# Side-chain changes in an antibody Fv modelled against an HTH domain-containing protein

The starting design is an antibody Fv that sits across a helical surface and neighbouring loops of its target, an HTH domain-containing protein from Eubacteriales. All structures and outcomes here are computed, so every statement about binding is a prediction, not a measurement.

Target sequence: MIITEILKHGRENATRADELAAKLETTPRGLRSQIMRARDAGEIILYAPGGYGGYFLPSDDPEIAQKEMSAFYHVQAARCKHGLKAIAPVARKLGIPLGQLDFESEETL

Starting design: VH: QITLKESGPTLVKPTQTLTLTCTVSGFSLASSIIIWIRQPPGKALEWLGVIWPDGSTNYNAAFMSRLTITKDNSKNQVVLTMNNMDPVDTATYYCARLDGPQRFIAYWGQGTLVTVSS VL: DIQMTQSPSSLSASVGDRVTITCKASQDVVNVLAWYQQKPGKAPKLLIYDAFLRETGVPDRFSGSGYGTDFTFTISSLQPEDIATYFCQQNYEPPATFGQGTKLEIK

A model of the two together, with the target as the first chain:
């Protein structure tokens, strides 16, 4: 099964993680792996946090989709900033400039 | 024009049952998420419960033993029933509609003050 | 339940001032936080949702920011019609809970 064929458009149609894992006949870890691979392939898969949240594709309405993507970006960017703050002292000691990390490469440091 | 209006008694004696009716207009109740919220004088708002489009409900655990929410789509009415009222239940009661994509409270009724006399 | 604590409980400011109100959640609510305006005798009005998005028709002077447990609401240039009580609300997990409110007055 392809995860983007199961997911619905719009935040109001979000599928809970446990329900999505069941539909894909996988574990919670397997679900996260499938989501990661889909996003690595360029799919826009959004997540609404909270007890009534879940995974969804952007709304078919462009104005609503912009707000949905903005909210997702805001959350993920905050998590990335936290991670960068944690590694910044180490990167300085190693002489690694954080602004030159290559997101397109599969090379590791 | 989207409206919600609460109606019912403004004075209730301790131990009595409160029944409030929310009458809606300008939208389909059958496809809407309706919540009840109260605000004691000078205090924070308290979420009471929700009724979903399919008629299922979720209640705040603090109130669920004495709280019932029902609706009649054909009458455009949502009904709150709260048993065993106490003076601490004195508050302004609101019905409200969640805005679908945002799932926050976009449309509020005017509110009705219910006083529980001791 | 997730407790929402606002600061300050009241404040007084002049027209044109920048006003800042904070809200702290007792647990991580990610971005699932809204800000409301309530004028005396009236129902609340939604201003900000998802921590930073303005509801339709809300003037640009109202803004929100924050993530996790610490959130900020700002009025960039206070207007006379902004006299109200402002409060936050989380909807990350049931029951939805609200801050106690901040009463804003004009000097």
């Amino acid at each position: 099964m392809i995860i983007t064929e199961i997911l619905k458009h719009g935040r109001e149609n979000a599928t809970r993680a446990d329900e999505l894992a069941a539909k894909l006949e996988t574990t919670p870890r397997g679900l996260r792996s499938q989501i990661m691979r889909a996003r690595d392939a360029g799919e826009i898969i959004l997540y609404a946090p909270g007890g009534y949240g879940g995974y969804f594709l952007p709304s078919d309405d462009p104005e609503i989709a912009q707000k949905e993507m903005s909210a997702f970006y805001h959350v993920q960017a905050a998590r990335c900033k936290h991670g960068l703050k944690a590694i910044a002292p180490v990167a300085r000691k190693l002489g690694i400039p954080l602004g030159q990390l290559d997101f397109e490469s599969e090379e590791t440091l | 024009q989207i409206t919600l209006k609460e109606s019912g008694p403004t004075l209730v004696k301790p131990t009595q049952t409160l029944t409030l009716t929310c009458t809606v207009s300008g939208f389909s109740l059958a496809s809407s998420i309706i919540i009840w919220i109260r605000q004691p004088p000078g205090k924070a708002l308290e979420w009471l419960g929700v009724i979903w489009p399919d008629g299922s409900t979720n209640y705040n655990a603090a109130f669920m033993s004495r709280l019932t929410i029902t609706k009649d789509n054909s009458k455009n009415q949502v009904v709150l029933t709260m048993n065993n009222m106490d003076p601490v239940d004195t508050a302004t009661y609101y019905c409200a509609r969640l805005d679908g994509p945002q799932r926050f409270i976009a449309y509020w009724g005017q509110g009705t003050l219910v006083t529980v006399s001791s | 339940d997730i407790q929402m604590t606002q600061s300050p409980s009241s404040l007084s400011a002049s027209v044109g001032d920048r006003v800042t109100i904070t809200c702290k959640a007792s647990q991580d609510v990610v971005n699932v936080l809204a800000w409301y305006q309530q004028k005396p005798g009236k129902a609340p009005k939604l201003l900000i949702y998802d921590a930073f998005l303005r509801e339709t028709g809300v003037p640009d002077r109202f803004s929100g920011s924050g993530y996790g447990t610490d959130f900020t609401f700002t009025i960039s240039s206070l207007q006379p019609e902004d006299i109200a009580t402002y409060f936050c609300q989380q909807n990350y997990e049931p029951p939805a809970t609200f801050g106690q409110g901040t009463k804003l007055e004009i000097k």

Numbering is sequential along each chain. Light-chain Asn31, Phe52, Leu53 and framework Tyr67 lie along the helical surface between target Lys67 and Arg79, while light-chain Asp50 forms a salt bridge with target Arg11. Light-chain Val30, Val32, Tyr92 and Pro94 meet the target loop running from Pro49 to Tyr52. Heavy-chain Trp52 rests against target Tyr52, and heavy-chain Arg103 hydrogen-bonds to the backbone of target Glu12.

## 1. Light-chain N31A and P94L

In terms of predicted binding, light-chain N31A with P94L is a large step backward from the starting design. Originally, Asn31 in CDR-L1 contacts target Val75, and Pro94 in CDR-L3 contacts target Tyr52. The variant cannot be placed reliably, so contacts do not show which change is responsible.

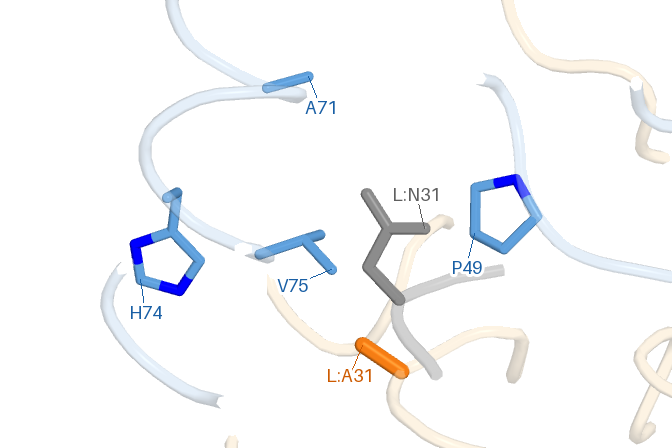
Light-chain N31A near target Pro49, Ala71, His74 and Val75, with the old side chain gray, the new one orange and target residues blue. Here and below, any dashes link polar atoms that lie close in one sampled model; some don't hold up in repeat predictions, and the text doesn't count them.

## 2. Light-chain D50S and Y92H

Light-chain D50S with Y92H probably brings a large loss in modelled affinity. Serine cannot reproduce the salt bridge from Asp50 in CDR-L2 to target Arg11, and histidine replaces the CDR-L3 ring lying against target Pro49 and Gly50. Either could matter, but the variant's position is uncertain.

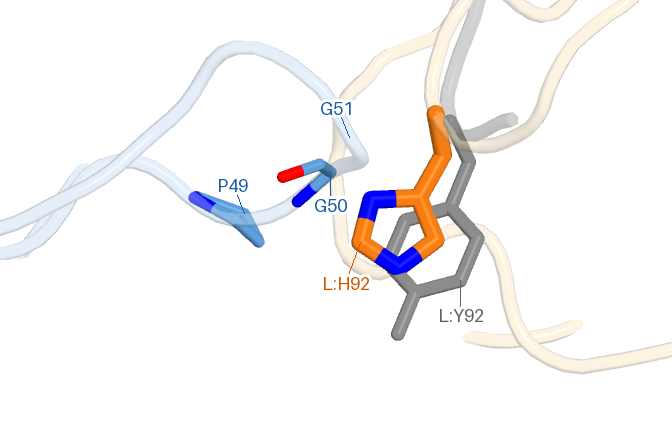
Light-chain Y92H, laid onto the earlier pose, beside target Pro49, Gly50 and Gly51.

## 3. Light-chain A51T and L53E

With light-chain A51T and L53E, predicted binding deteriorates sharply, and the start remains the working design. In CDR-L2, Ala51 grazes target His74 and Leu53 lies against target Lys67. Glutamate might in principle pair with that lysine, but no dependable pose emerges to show such a pair or explain the loss.

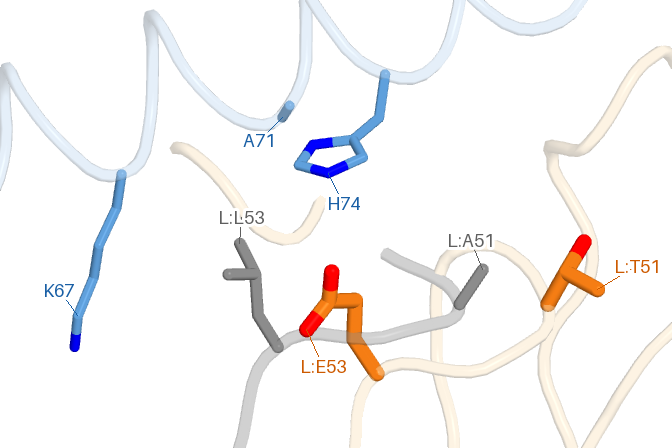
Light-chain A51T and L53E with target Lys67, Ala71 and His74.

## 4. Heavy-chain P101R

Under heavy-chain P101R, predicted affinity goes up, and the change is carried forward. Pro101 in CDR-H3 only brushes target Arg11 and Glu12. Arginine forms a salt bridge with target Glu12, reaches target Ile64 and hydrogen-bonds through its backbone to target Arg11. Its length and charge plausibly suit this site, as may the release of proline's backbone constraint.

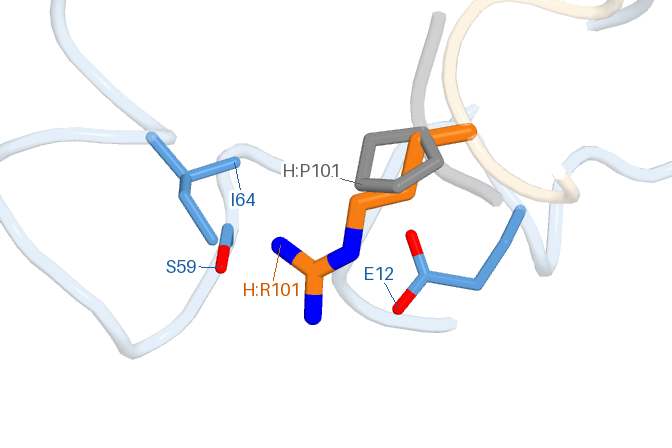
Heavy-chain P101R with target Glu12, Ser59 and Ile64.

## 5. Light-chain Y92E

Consider light-chain Y92E, which tends to worsen modelled binding and is not kept. Tyrosine covers target Pro49 and Gly50 and shares a backbone hydrogen bond with target Gly51. Glutamate instead hydrogen-bonds to the target Gly50 backbone. Heavy-chain Arg103 gains contact with target Tyr52, but heavy-chain Arg101 loses its salt bridge, so the cost may be partly indirect.

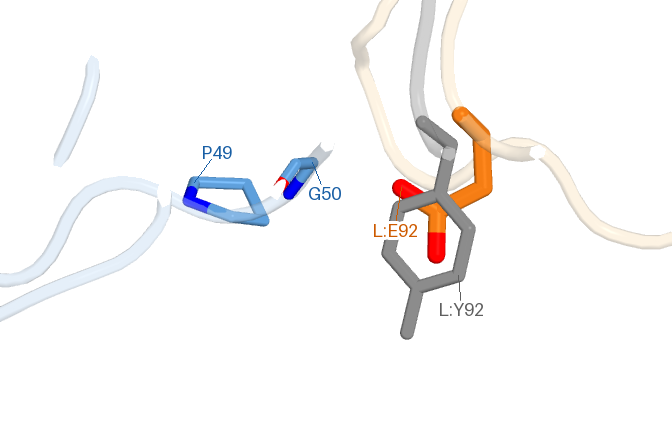
Light-chain Y92E beside target Pro49 and Gly50.

## 6. Heavy-chain G100R and R103N

The interaction made by the heavy-chain G100R and R103N variant is predicted to gain strength, and both changes are kept. These CDR-H3 positions previously made only marginal contact. Now Arg100 lies against target Glu12, Asn103 lies against target Tyr52, and both hydrogen-bond to that tyrosine's backbone. Heavy-chain Leu98 also meets the tyrosine. Together these gains appear to outweigh lost contacts from heavy-chain Arg101 to target Ile64 and from light-chain Tyr92 to target Pro49.

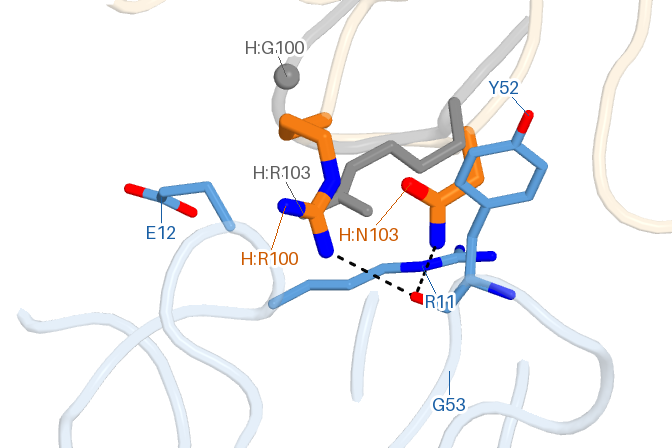
Heavy-chain G100R and R103N with target Arg11, Glu12, Tyr52 and Gly53.

## 7. Heavy-chain A30S and R101P

For predicted binding, heavy-chain A30S with R101P is a step backward, and neither is kept. Position 30 in CDR-H1 has no stable target contact in either form. Restoring proline loosens the contact of position 101 with target Glu12, which heavy-chain Arg100 also releases. The proline is thus the likelier cause, consistent with trial 4.

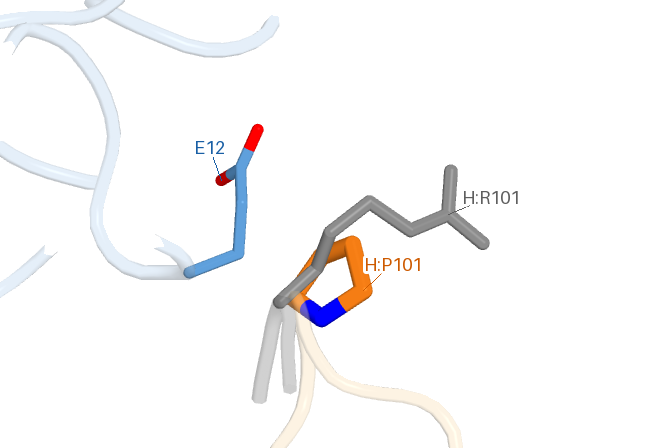
Heavy-chain R101P beside target Glu12.

## 8. Heavy-chain W52F and light-chain F52T

Heavy-chain W52F with light-chain F52T reads as a probable loss in computed affinity and is set aside. The smaller heavy-chain ring in CDR-H2 still meets target Tyr52. Light-chain Phe52, however, spans target Ser70, Ala71 and His74, whereas threonine reaches only the histidine. Reduced coverage of the helix is a plausible explanation, although the changes are not separated.

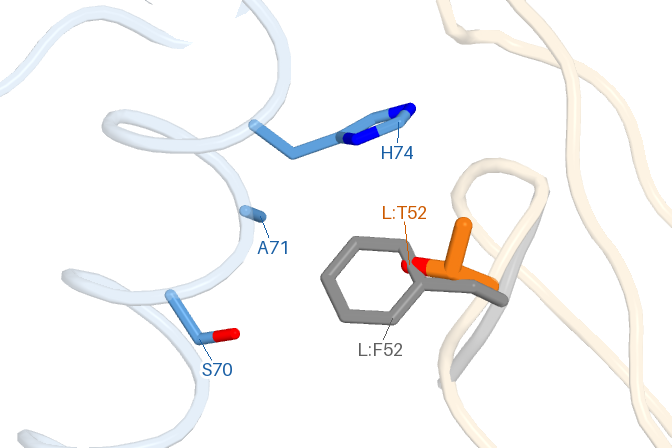
Light-chain F52T with target Ser70, Ala71 and His74.

## 9. Heavy-chain R101D and light-chain D50W

With heavy-chain R101D and light-chain D50W, modelled binding deteriorates greatly, and the working design stands. The pose shifts, and heavy-chain Asp101 meets target Ala71 instead of Glu12. Light-chain Trp50 covers target Ala71, His74 and Val75 but forfeits the salt bridge to target Arg11. CDR-L1 gains helical contacts while CDR-H3 loses contacts with target Glu12 and Tyr52, suggesting that added bulk compensates poorly for matched charges.

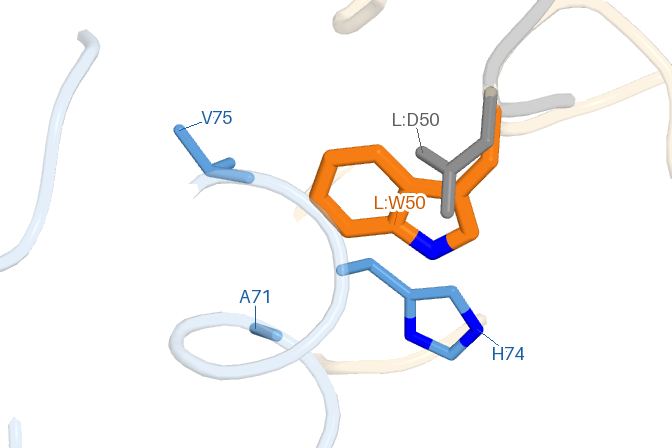
Light-chain D50W, with the old binder laid onto the new pose, near target Ala71, His74 and Val75.

## 10. Heavy-chain I33W and light-chain P94E

Under heavy-chain I33W and light-chain P94E, expected affinity rises, and both enter the working design. Beforehand, heavy-chain Ile33 in CDR-H1 scarcely reaches target Tyr52, and light-chain Pro94 no longer has a stable contact. Both new side chains lie against that tyrosine, and the glutamate also hydrogen-bonds to it. An aromatic surface and a polar partner plausibly complement tyrosine's mixed character, though their separate contributions are unknown.

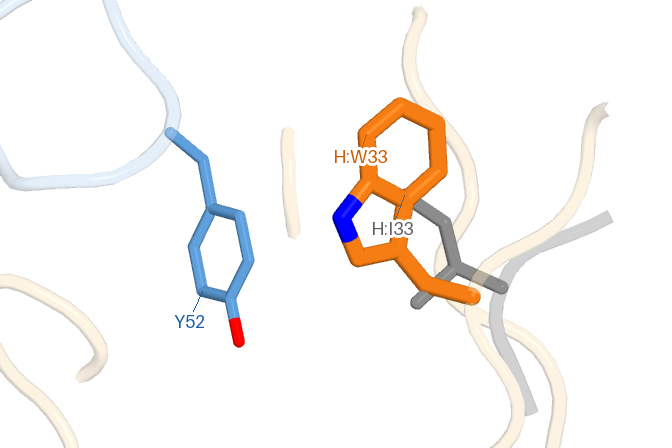
Heavy-chain I33W beside target Tyr52.

## 11. Heavy-chain R100G

Consider heavy-chain R100G, which tends to weaken predicted binding, so arginine stays. Glycine makes a backbone hydrogen bond with target Glu12 but gives up arginine's packing there and its bond to the target Tyr52 backbone. This single reversion indicates that the arginine contributes in its own right.

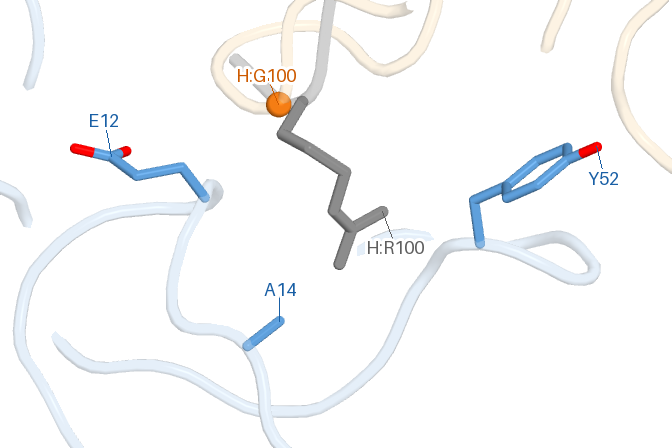
Heavy-chain R100G with target Glu12, Ala14 and Tyr52.

## 12. Light-chain T56D

The interaction made by the light-chain T56D variant keeps roughly the predicted strength of the working design, and the change is not adopted. Thr56 in CDR-L2 has no persistent contact, whereas aspartate forms a salt bridge with target Lys67. Light-chain Tyr67 also gains contact with target His82. The new charge pair may only repay the cost of displacing water.

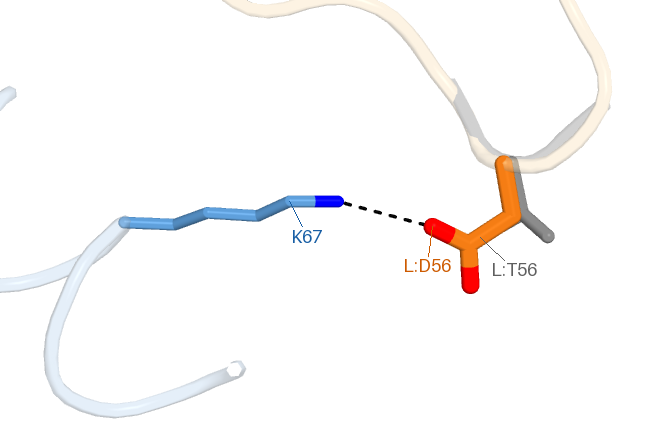
Light-chain T56D beside target Lys67.

## 13. Light-chain Y49K and F52L

In modelled binding, light-chain Y49K with F52L is a large step backward and is discarded. Framework Tyr49 skims target Arg11 and Lys67, and light-chain Phe52 covers the helix, but neither replacement holds a contact. Light-chain Leu53 also leaves target Lys67, and heavy-chain Asn103 loses its bond to target Tyr52. Both ring loss and a lysine near positive target residues could contribute.

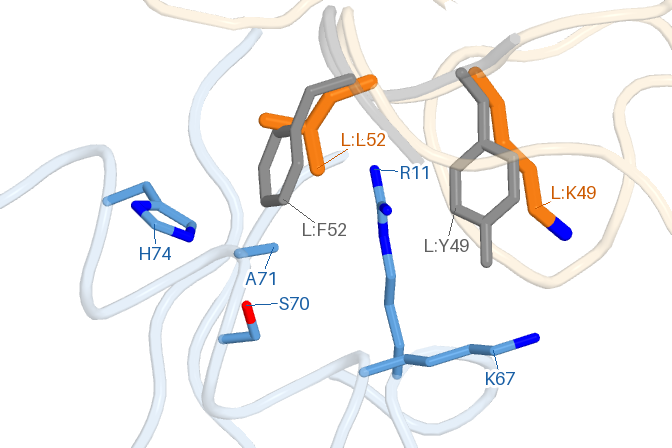
Light-chain Y49K and F52L with target Arg11, Lys67, Ser70, Ala71 and His74.

## 14. Heavy-chain V50F and light-chain Y92H

Heavy-chain V50F with light-chain Y92H probably means a large loss in predicted affinity, and neither is retained. Heavy-chain Phe50 in CDR-H2 meets target Tyr52 more fully than valine does. Light-chain His92 preserves the contact with target Gly50 and the backbone bond to target Gly51. These contacts do not explain the result.

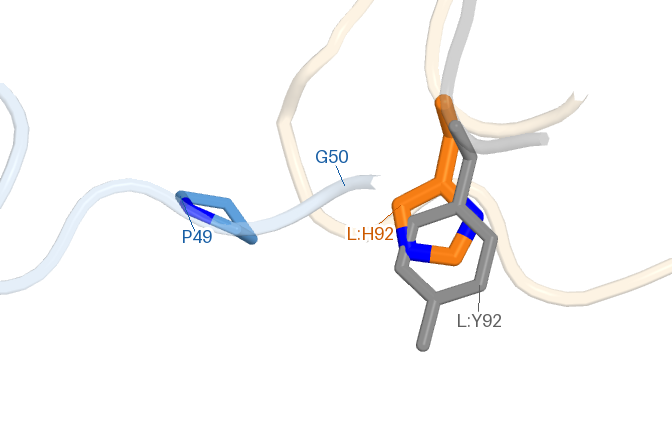
Light-chain Y92H beside target Pro49 and Gly50.

## 15. Heavy-chain N103V and light-chain N31F

With heavy-chain N103V and light-chain N31F, computed binding deteriorates steeply, and the pair is dropped. Valine lacks the polar side chain of heavy-chain Asn103, which bonds to the target Tyr52 backbone. Phenylalanine may crowd the site where light-chain Asn31 meets target Val75. Without a reliable pose, both explanations remain tentative.

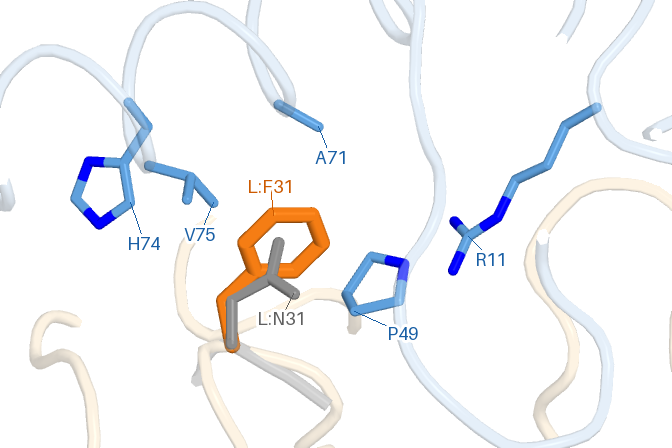
Light-chain N31F with target Arg11, Pro49, Ala71, His74 and Val75.

## 16. Light-chain N31S and F52N

Under light-chain N31S and F52N, predicted affinity falls far below that of the working design, which is retained. Ser31 still meets target Val75, but Asn52 only grazes target His74. Light-chain Leu53 moves from target Lys67 to Ala71. Light-chain Val30 and Tyr67 both leave target Val75, the latter gaining packing against target Arg79 and His82. Losing the phenylalanine ring may unsettle this whole surface.

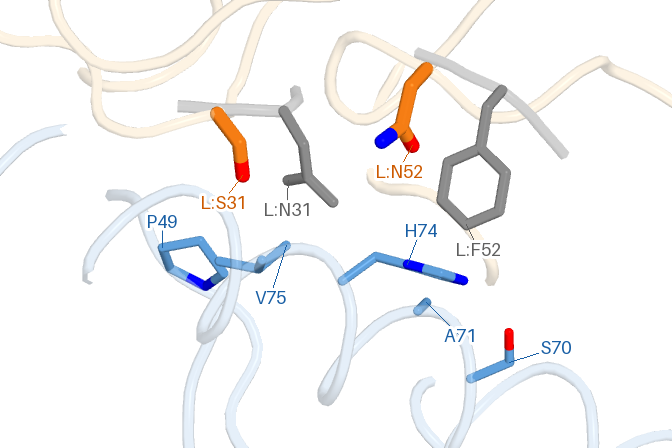
Light-chain N31S and F52N with target Pro49, Ser70, Ala71, His74 and Val75.

## The final design and what the predictions favor

The best design is that of trial 10, combining heavy-chain I33W, G100R, P101R and R103N with light-chain P94E. It is predicted to bind far better than the start, with moderate confidence in the modelled interface.

Final design: VH: QITLKESGPTLVKPTQTLTLTCTVSGFSLASSWIIWIRQPPGKALEWLGVIWPDGSTNYNAAFMSRLTITKDNSKNQVVLTMNNMDPVDTATYYCARLDRRQNFIAYWGQGTLVTVSS VL: DIQMTQSPSSLSASVGDRVTITCKASQDVVNVLAWYQQKPGKAPKLLIYDAFLRETGVPDRFSGSGYGTDFTFTISSLQPEDIATYFCQQNYEEPATFGQGTKLEIK

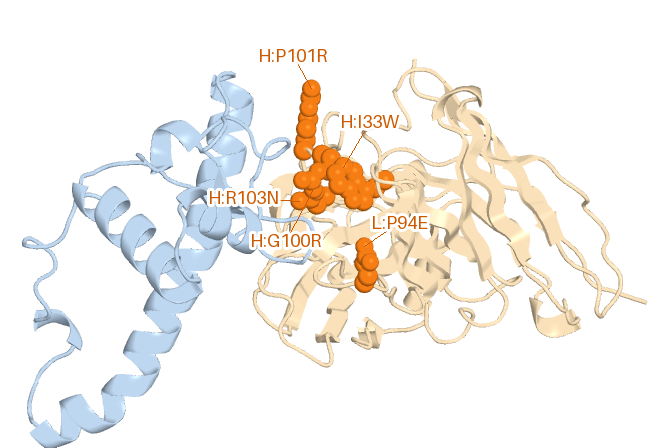
The final complex, with the target pale blue, the binder pale orange and side chains that differ from the start as orange spheres.

The predictions favor enclosing target Tyr52 with nonpolar surface from heavy-chain Trp33, Trp52 and Leu98, together with hydrogen bonds from heavy-chain Arg100 and Asn103 and light-chain Glu94. Near target Glu12, single changes support arginine over glycine at heavy-chain 100 and over proline at 101, although the Arg101 salt bridge does not persist in the final model.

On the light chain, they favor keeping acidic Asp50 opposite target Arg11, aromatic Phe52 and nonpolar Leu53 on the helix, compact Asn31 beside target Val75, and Tyr92 against target Gly50. Most of this evidence comes from paired changes and is correspondingly less certain. The choices to avoid are non-aromatic residues at light-chain 52, glutamate or histidine at light-chain 92, and removal of the charges facing target Arg11 and Glu12.